The binder covered a patch of target surface where a β-strand runs alongside a helix and the loop that follows it. The target was a bacterial pleckstrin homology domain-containing protein from Actinomycetes, possibly a single domain of that protein, and the binder was a 114-residue nanobody. All structures and effects on binding described here were computed, and none was tested by experiment.

Target sequence: MAEMKVSGAELTVEFSRREQTWLHRSSLTVPLASVRQVTRVDRPLSVARGSRNGLVVSGFAKIGFWGVMVGPRQLVAAYRGKPGLHILLDRTPDGEKVDELVLSLDDADQLAELVGQRLGKS

Starting nanobody: QVQLQESGGGLVQAGGSLRLSCAASGSVSSDDPMGWYRQAPGKQREFVAISGNGRIVIAGSVKGRFTISRDNAKNTVYLQMNSLEPEDTAVYYCNVRKDGRSYWGQGTQVTVSA

Modelled complex:
């Protein structure tokens, strides 16, 4: 599974080796200022919808990009029975075109609260 | 030097609604995250919703039922609680985070009966 860290004014997601194969990256870093909304979700698999470029193991895992043709574009690493976060991002001119993160994460409640405590930080 | 005053708690039947309010005094700005936590008997305090700079974090268990809003002119945060369930029964605490410190209200009891 992916791991998320909140450090300084940034949110960083580090991907497992298997996830890196489908996401074509070892990590993603975004400014906390670009985070518009975070929701703790019980079933991240159900949040990923639309056209895709990635791995689907029916009912068990989704890894890759969703919403490829018609947005919002979702970066997804989600697993059955693994709660996580649904994160809405503001677009940045120089960043990748990723509008949402849909992630299964250990400690999702604690991570969501940590992000909330940092919403005013600039 | 930050004081918080909560109101709006009470007893309500399942399916009902309540609106909590929390007014902050002292040096609180729109950059200082404000929000709601709750603690049920025998459980640890947990976050419900937090707002700052027009952004929000919300607990999945209340998404779609609870709405946080903020009046920056009054330094007041609200929690609109709809479709209440008995498991929402708890003491609800207002929080503001300023300069790395948390300030807490005294709490307001919300009781949802079957």
């Amino acid at each position: 599974m992916a791991e998320m860290k909140v450090s300084g004014a940034e949110l960083t997601v580090e991907f497992s080796r298997r996830e890196q194969t489908w996401l074509h990256r070892s990590s993603l870093t975004v400014p906390l200022a670009s985070v518009r909304q975070v929701t703790r979700v019980d079933r991240p698999l159900s949040v990923a919808r639309g056209s895709r470029n990635g791995l689907v193991v029916s009912g068990f895992a989704k890894i890759g990009f969703w919403g490829v043709m018609v947005g919002p574009r979702q970066l997804v690493a989600a697993y059955r029975g693994k709660p996580g976060l649904h994160i809405l991002l503001d677009r940045t001119p120089d960043g990748e075109k990723v509008d949402e993160l849909v992630l299964s994460l250990d400690d999702a409640d604690q991570l969501a609260e940590l992000v909330g405590q940092r919403l005013g930080k600039s | 030097q930050v004081q918080l005053q909560e109101s709006g708690g009470g007893l309500v039947q399942a399916g009902g609604s309540l609106r909590l309010s929390c007014a902050a005094s002292g040096s609180v700005s729109s950059d200082d995250p404000m929000g709601w936590y709750r603690q049920a008997p025998g459980k640890q305090r947990e976050f419900v919703a937090i707002s700052g700079n027009g952004r929000i974090v919300i607990a999945g268990s209340v998404k779609g039922r609870f709405t946080i809003s903020r009046d920056n002119a009054k330094n007041t945060v609200y929690l609109q609680m709809n479709s209440l369930e008995p498991e929402d029964t708890a003491v609800y605490y207002c929080n503001v985070r300023k300069d790395g410190r948390s300030y807490w209200g005294q709490g307001t009891q919300v009781t949802v009966s079957a």

Residues are numbered sequentially along each chain, without an antibody numbering scheme. In the starting model, the nanobody's CDR2 lay along the target strand from Arg36 to Arg40. The target helix, which includes Ala112 through Leu119, met side chains from the framework and all three CDRs. Each round made one substitution in the template, the best design up to that point, and was judged against it.

In round 1, once Gly100→Asp was made in CDR3, the predicted interaction with the target was strengthened. Neither residue kept a steady contact with the target, so the interface offered no direct explanation. Aspartate is less flexible than glycine and may have steadied the loop. Asp100 entered the template.

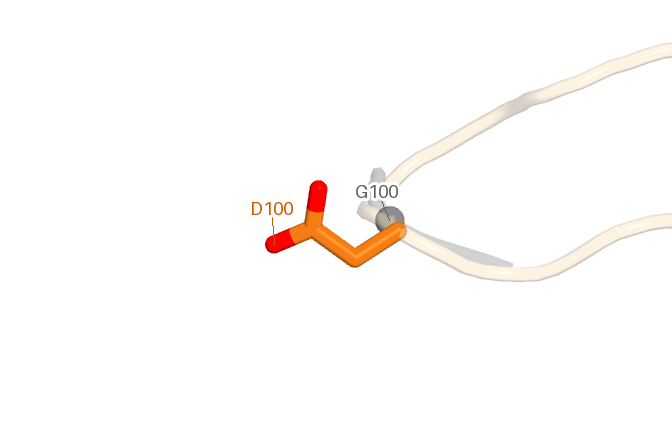
Gly100→Asp, with the old side chain gray and the new one orange; target residues, blue in these close-ups, are too distant to appear here. Here and below, any dashes link polar atoms that lie close in one sampled model; the discussion ignores those that don't recur across predictions.

In round 2, Pro33→Ile in CDR1 was predicted to be highly unfavorable for binding. Proline had rested against target Gln117 and Leu119, whereas the variant could not be placed on the target with confidence. Isoleucine is also hydrophobic, which suggested that proline's compact ring or its restraint on the backbone mattered more than nonpolar character alone. Pro33 stayed.

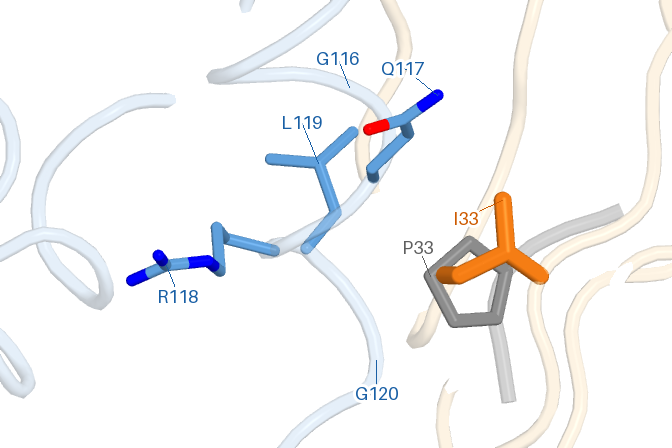
Pro33→Ile beside the target stretch from Gly116 to Gly120.

In round 3, predicted affinity after Arg55→Val in CDR2 stood far below that of the template. Arginine had hydrogen-bonded to the backbone of target Ala33, formed a salt bridge with Asp90 and lain against Arg36 and Leu119. Valine touched Val35, Arg36 and Leu119 but could make neither polar interaction. Nanobody Ile58 also lost its backbone bond to target Arg40, although nanobody Tyr37 gained a hydrogen bond to Gln117. A short, branched side chain seemed a poor replacement, and Arg55 was kept.

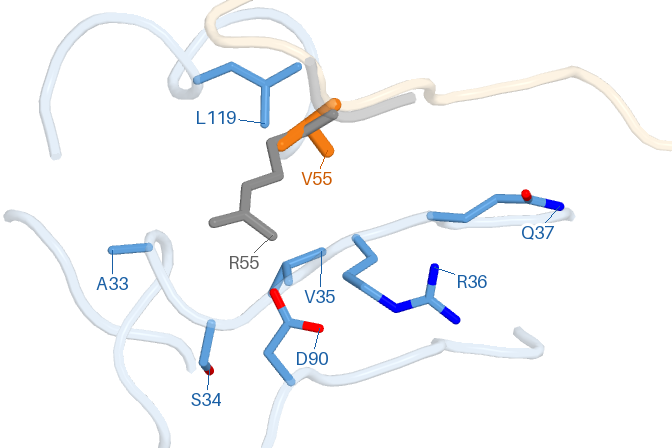
Arg55→Val with target Ala33, Val35, Arg36, Asp90 and Leu119.

In round 4, the CDR2 mutant Val57→Pro was classed by the prediction as strongly affinity-reducing. Valine had nestled between the target's strand and helix, among Val38, Ala112, Val115, Gly116 and Leu119. With proline, no reliable binding arrangement emerged. Proline fits β-strands poorly and probably distorted the segment whose neighboring residues bonded to the target backbone. The template kept Val57.

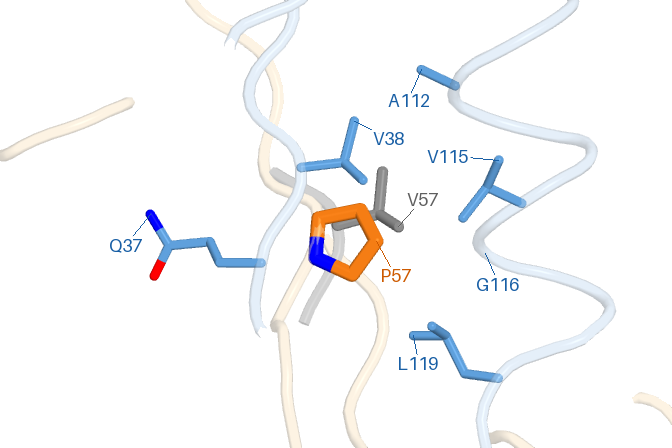
Val57→Pro, laid onto the template's pose, among target Val38, Ala112, Val115, Gly116 and Leu119.

In round 5, with Ile50→Leu in CDR2, the modeled interaction was severely undermined. Isoleucine had sat against target Gly116, and leucine retained that contact while also reaching Gln117. The contacts did not account for so large a loss. One possibility was that moving the side-chain branch outward spoiled a close fit over the helix, where glycine leaves the backbone exposed. Leucine was discarded.

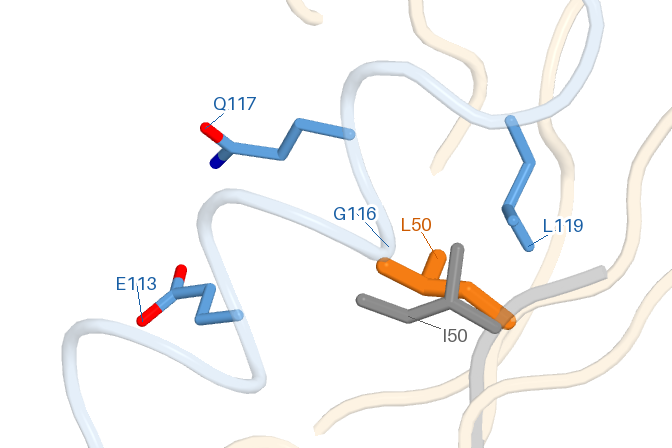
Ile50→Leu facing target Glu113, Gly116, Gln117 and Leu119.

In round 6, Ala59→Thr in CDR2 was computed to be favorable for binding. Alanine had only grazed target Arg40, and threonine brushed both Thr39 and Arg40. Elsewhere, nanobody Arg55 gained contact with target Ala33. Threonine is well suited to β-strands, so it may have supported the shape of this segment more than it added direct contact. Thr59 joined Asp100 in the template.

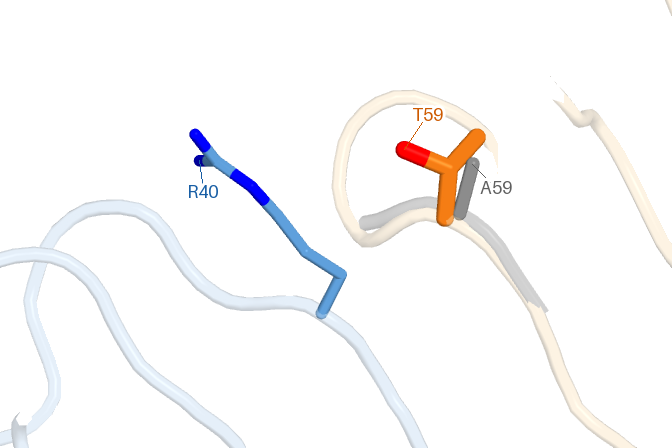
Ala59→Thr near target Arg40.

In round 7, the expected affinity after Arg97→Phe in CDR3 stood above that of the template. Both side chains leaned on target Gln117, and the only other change was that nanobody Val57 lost contact with target Leu119. The gain therefore came without a new partner. A flat aromatic ring plausibly covered the glutamine better than a flexible, charged chain that is costly to shield from water. Phe97 was carried forward.

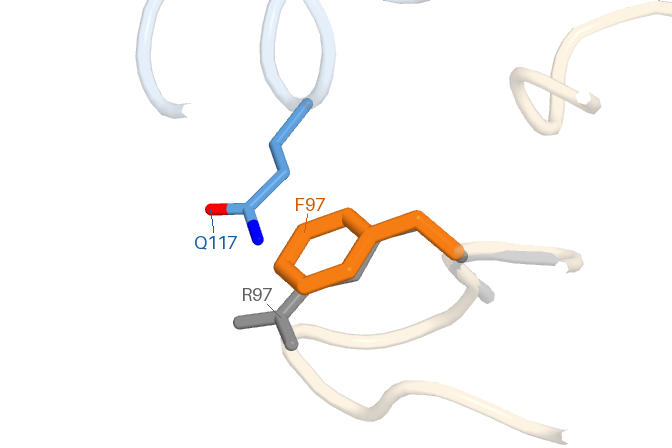
Arg97→Phe next to target Gln117.

In round 8, the mutant Arg55→Lys was predicted to be affinity-neutral. In this template, arginine touched target Ala33, Val35, Arg36 and Leu119, and the salt bridge to Asp90 was no longer seen. Lysine stayed against Arg36 and Leu119 and hydrogen-bonded to the Ala33 backbone. Set beside the valine result, this suggested that the site accepted a long, flexible chain with a positive tip. With no predicted gain, arginine remained.

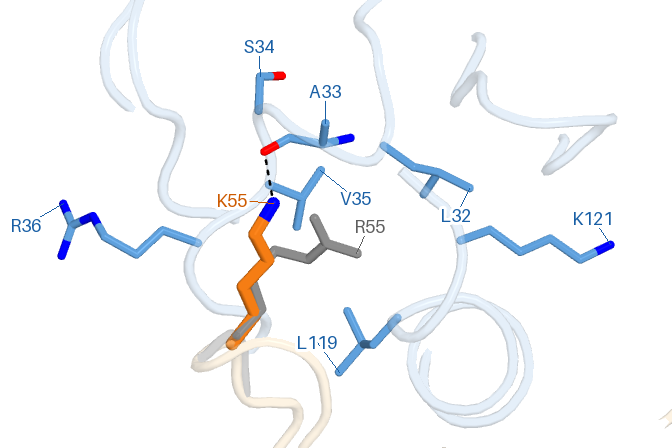
Arg55→Lys with target Ala33, Val35, Arg36 and Leu119.

In round 9, once Ile56→Asp was introduced in CDR2, the predicted interaction was greatly weakened. Isoleucine had formed backbone-to-backbone hydrogen bonds with target Arg36 and Val38, and the aspartate variant had no dependable placement. Aspartate has the same backbone groups but a low preference for β-strands, so it may have destabilized the pairing. Any attraction to the nearby Arg36 apparently did not compensate. Ile56 was retained.

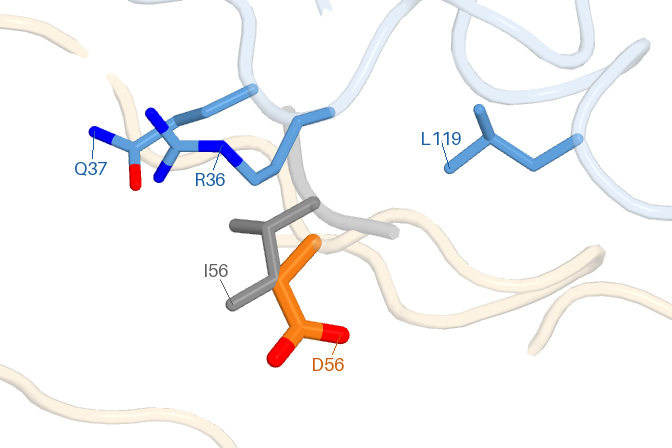
Ile56→Asp, laid onto the template's pose, near target Arg36, Gln37 and Leu119.

In round 10, Asp31→Asn in CDR1 had essentially no effect on computed binding. Both residues made only glancing contact with target Gly120. The substitution removed a negative charge while keeping nearly the same shape, so that charge appeared unimportant at this edge of the interface. The template was unchanged.

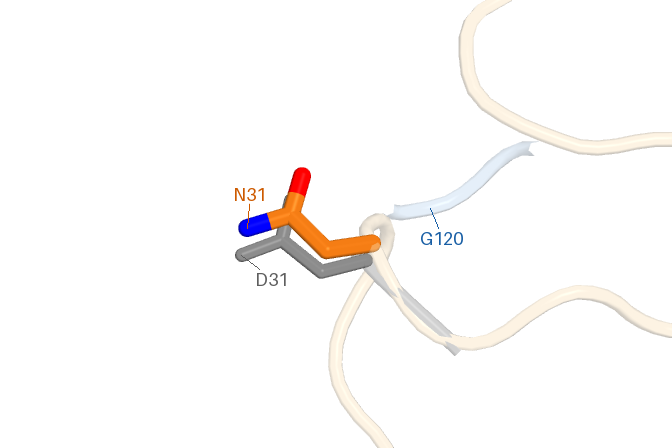
Asp31→Asn near target Gly120.

In round 11, modeled affinity after Ile58→Glu in CDR2 fell far below the template's. Isoleucine had bonded through its backbone to target Val38 and Arg40, with its side chain against Thr39. The glutamate variant gave no trustworthy complex. As at position 56, an acid had replaced a strand-favoring hydrophobic residue, probably loosening the pairing and removing nonpolar cover from Thr39. Ile58 stayed.

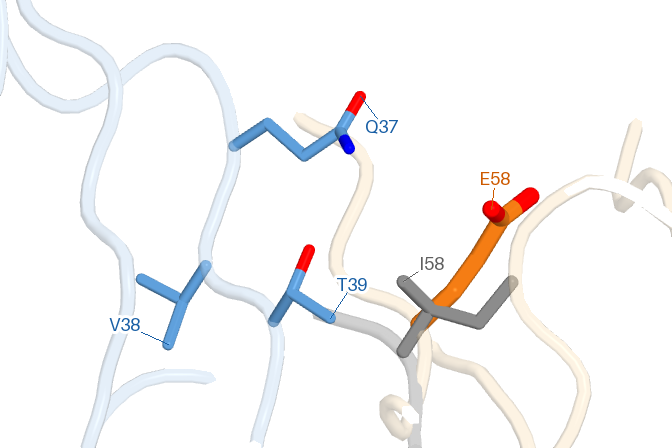
Ile58→Glu, laid onto the template's pose, along target Gln37, Val38 and Thr39.

In round 12, the CDR2 mutant Asn53→Pro was computed to be sharply affinity-reducing. Asparagine had hydrogen-bonded to the backbone of target Leu119 and Gly120, at the end of the helix. Proline, which cannot donate a hydrogen bond, merely skimmed Gly120. Nanobody Pro33 also lost contact with Gly120, and Ile50 with Glu113. The missing bonds, perhaps together with a reshaped turn, were the likely cause, and Asn53 was kept.

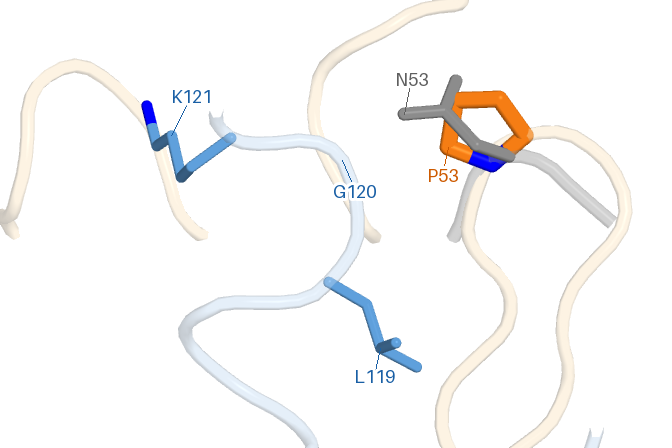
Asn53→Pro beside target Leu119, Gly120 and Lys121.

In round 13, with Pro33→Gln in place, the predicted interaction was undermined. Proline had touched target Gln117, Leu119 and Gly120, while glutamine touched Gln117 and hydrogen-bonded to the Leu119 backbone. Nanobody Asn53 traded its bond to Gly120 for simple contact, and Val57 regained Leu119. The predicted loss was milder than with isoleucine, but both results pointed to a preference for the compact, rigid proline, which remained.

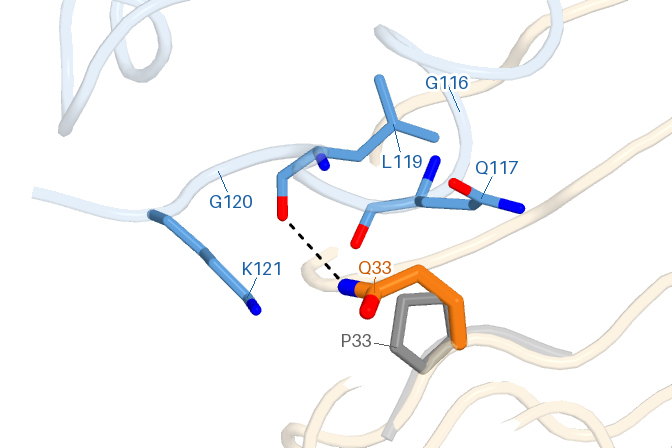
Pro33→Gln with target Gln117, Leu119 and Gly120.

In round 14, Ile56→Val made no appreciable difference to predicted binding. The backbone bonds to target Arg36 and Val38 survived, although framework Phe47 lost contact with target Arg40. Unlike aspartate, valine is hydrophobic, β-branched and strand-favoring, properties that seemed to count for more than exact size. The template kept isoleucine.

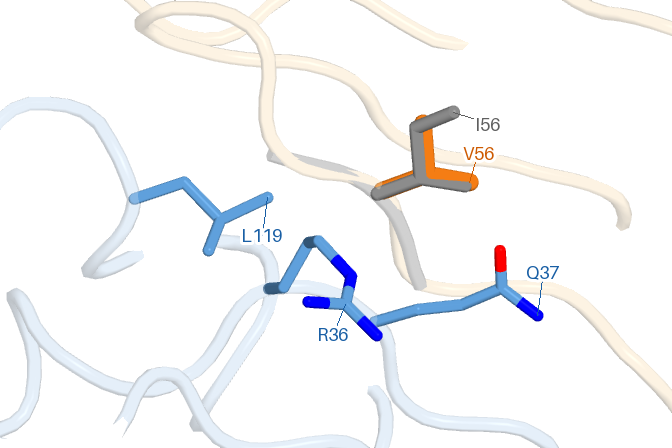
Ile56→Val near target Arg36, Gln37 and Leu119.

In round 15, Ile50→Leu was tried on the template that now carried Thr59 and Phe97, and its computed affinity stood below the template's. Contact shifted from target Glu113 and Gly116 to Gly116 and Gln117. Nanobody Phe47 lost Arg40 and Ala112, while Val57 regained Leu119. The penalty was smaller than in round 5, but its recurrence suggested that isoleucine's shape suited this site. Ile50 stayed.

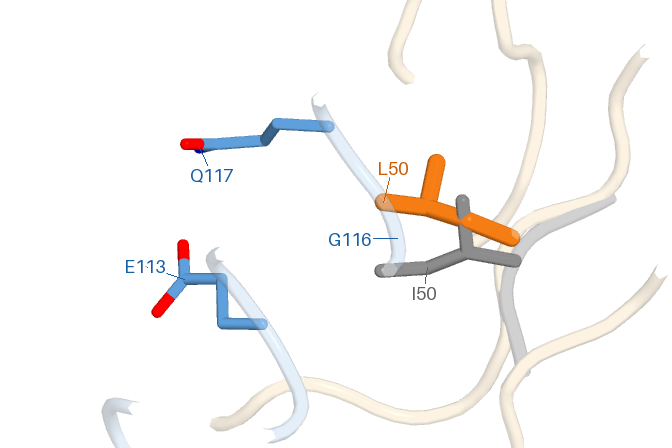
Ile50→Leu against target Glu113, Gly116 and Gln117.

In round 16, the CDR2 mutant Gly52→Ala was classed as affinity-neutral in the modeling. Glycine had scarcely reached target Leu119, whereas the new methyl group rested against it, as did nanobody Val57. However, nanobody Pro33 lost contact with Leu119 and Gly120, and Asn53 lost its bond to the Leu119 backbone. The gains and losses appeared to cancel, and Gly52 remained.

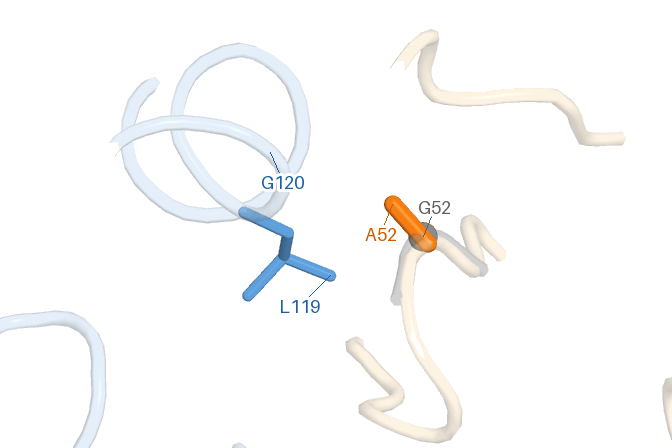
Gly52→Ala beside target Leu119 and Gly120.

In round 17, once Arg55→Ile was made, the expected interaction was severely weakened. Isoleucine kept contact with target Arg36 and Leu119 but no longer reached Ala33 or Val35. Nanobody Asn53 lost its bond to the Gly120 backbone and Ile56 its bond to Arg36, while Lys63 gained one to Thr39. As with valine, an uncharged β-branched residue here coincided with frayed strand pairing, a likely source of the loss. Arg55 was retained.

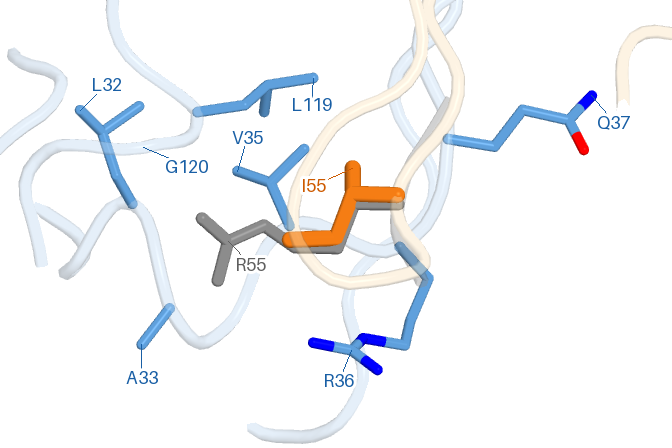
Arg55→Ile with target Ala33, Val35, Arg36 and Leu119.

The best design overall was the template from round 7, carrying Ala59→Thr, Arg97→Phe and Gly100→Asp. Its predicted binding was far better than that of the starting nanobody, and its interface was modeled with confidence.

Final nanobody: QVQLQESGGGLVQAGGSLRLSCAASGSVSSDDPMGWYRQAPGKQREFVAISGNGRIVITGSVKGRFTISRDNAKNTVYLQMNSLEPEDTAVYYCNVFKDDRSYWGQGTQVTVSA

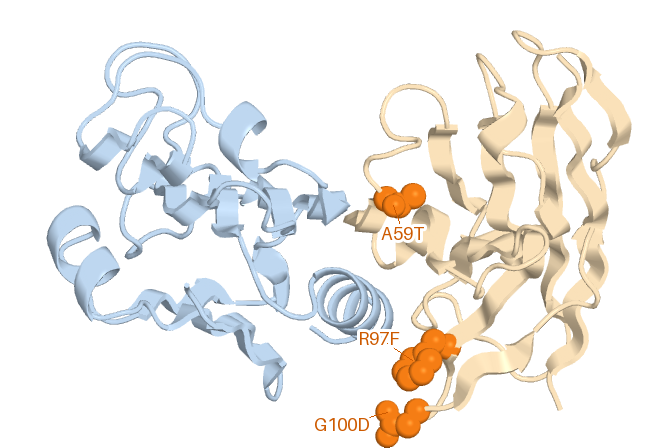
The final complex, with the target pale blue, the nanobody pale orange and the side chains that differ from the start as orange spheres.

The predictions favored a binder whose CDR2 paired with the target strand at Arg36, Val38 and Arg40, through the backbone of nanobody residues 56, 58 and 60. They supported strand-forming side chains along that segment: isoleucine or valine at 56, valine at 57 between strand and helix, isoleucine at 58 and threonine at 59. Position 55 called for a long, positively charged residue, arginine or lysine, reaching toward target Ala33.

Along the helix and the loop after it, the predictions favored nanobody Ile50 over target Gly116, Pro33 against Gln117 to Gly120, Asn53 bonding to the backbone of Leu119 and Gly120, and an aromatic Phe97 against Gln117. Asp100 was preferred to glycine despite making no steady contact. Framework Tyr37, Phe47 and Lys63 also touched the target but were never varied.

The substitutions to avoid, by these predictions, were acids at 56 or 58, proline at 53 or 57, valine or isoleucine at 55, leucine at 50, and isoleucine or glutamine at 33. The favored changes all left the strand pairing intact and lay outside the most closely fitted positions.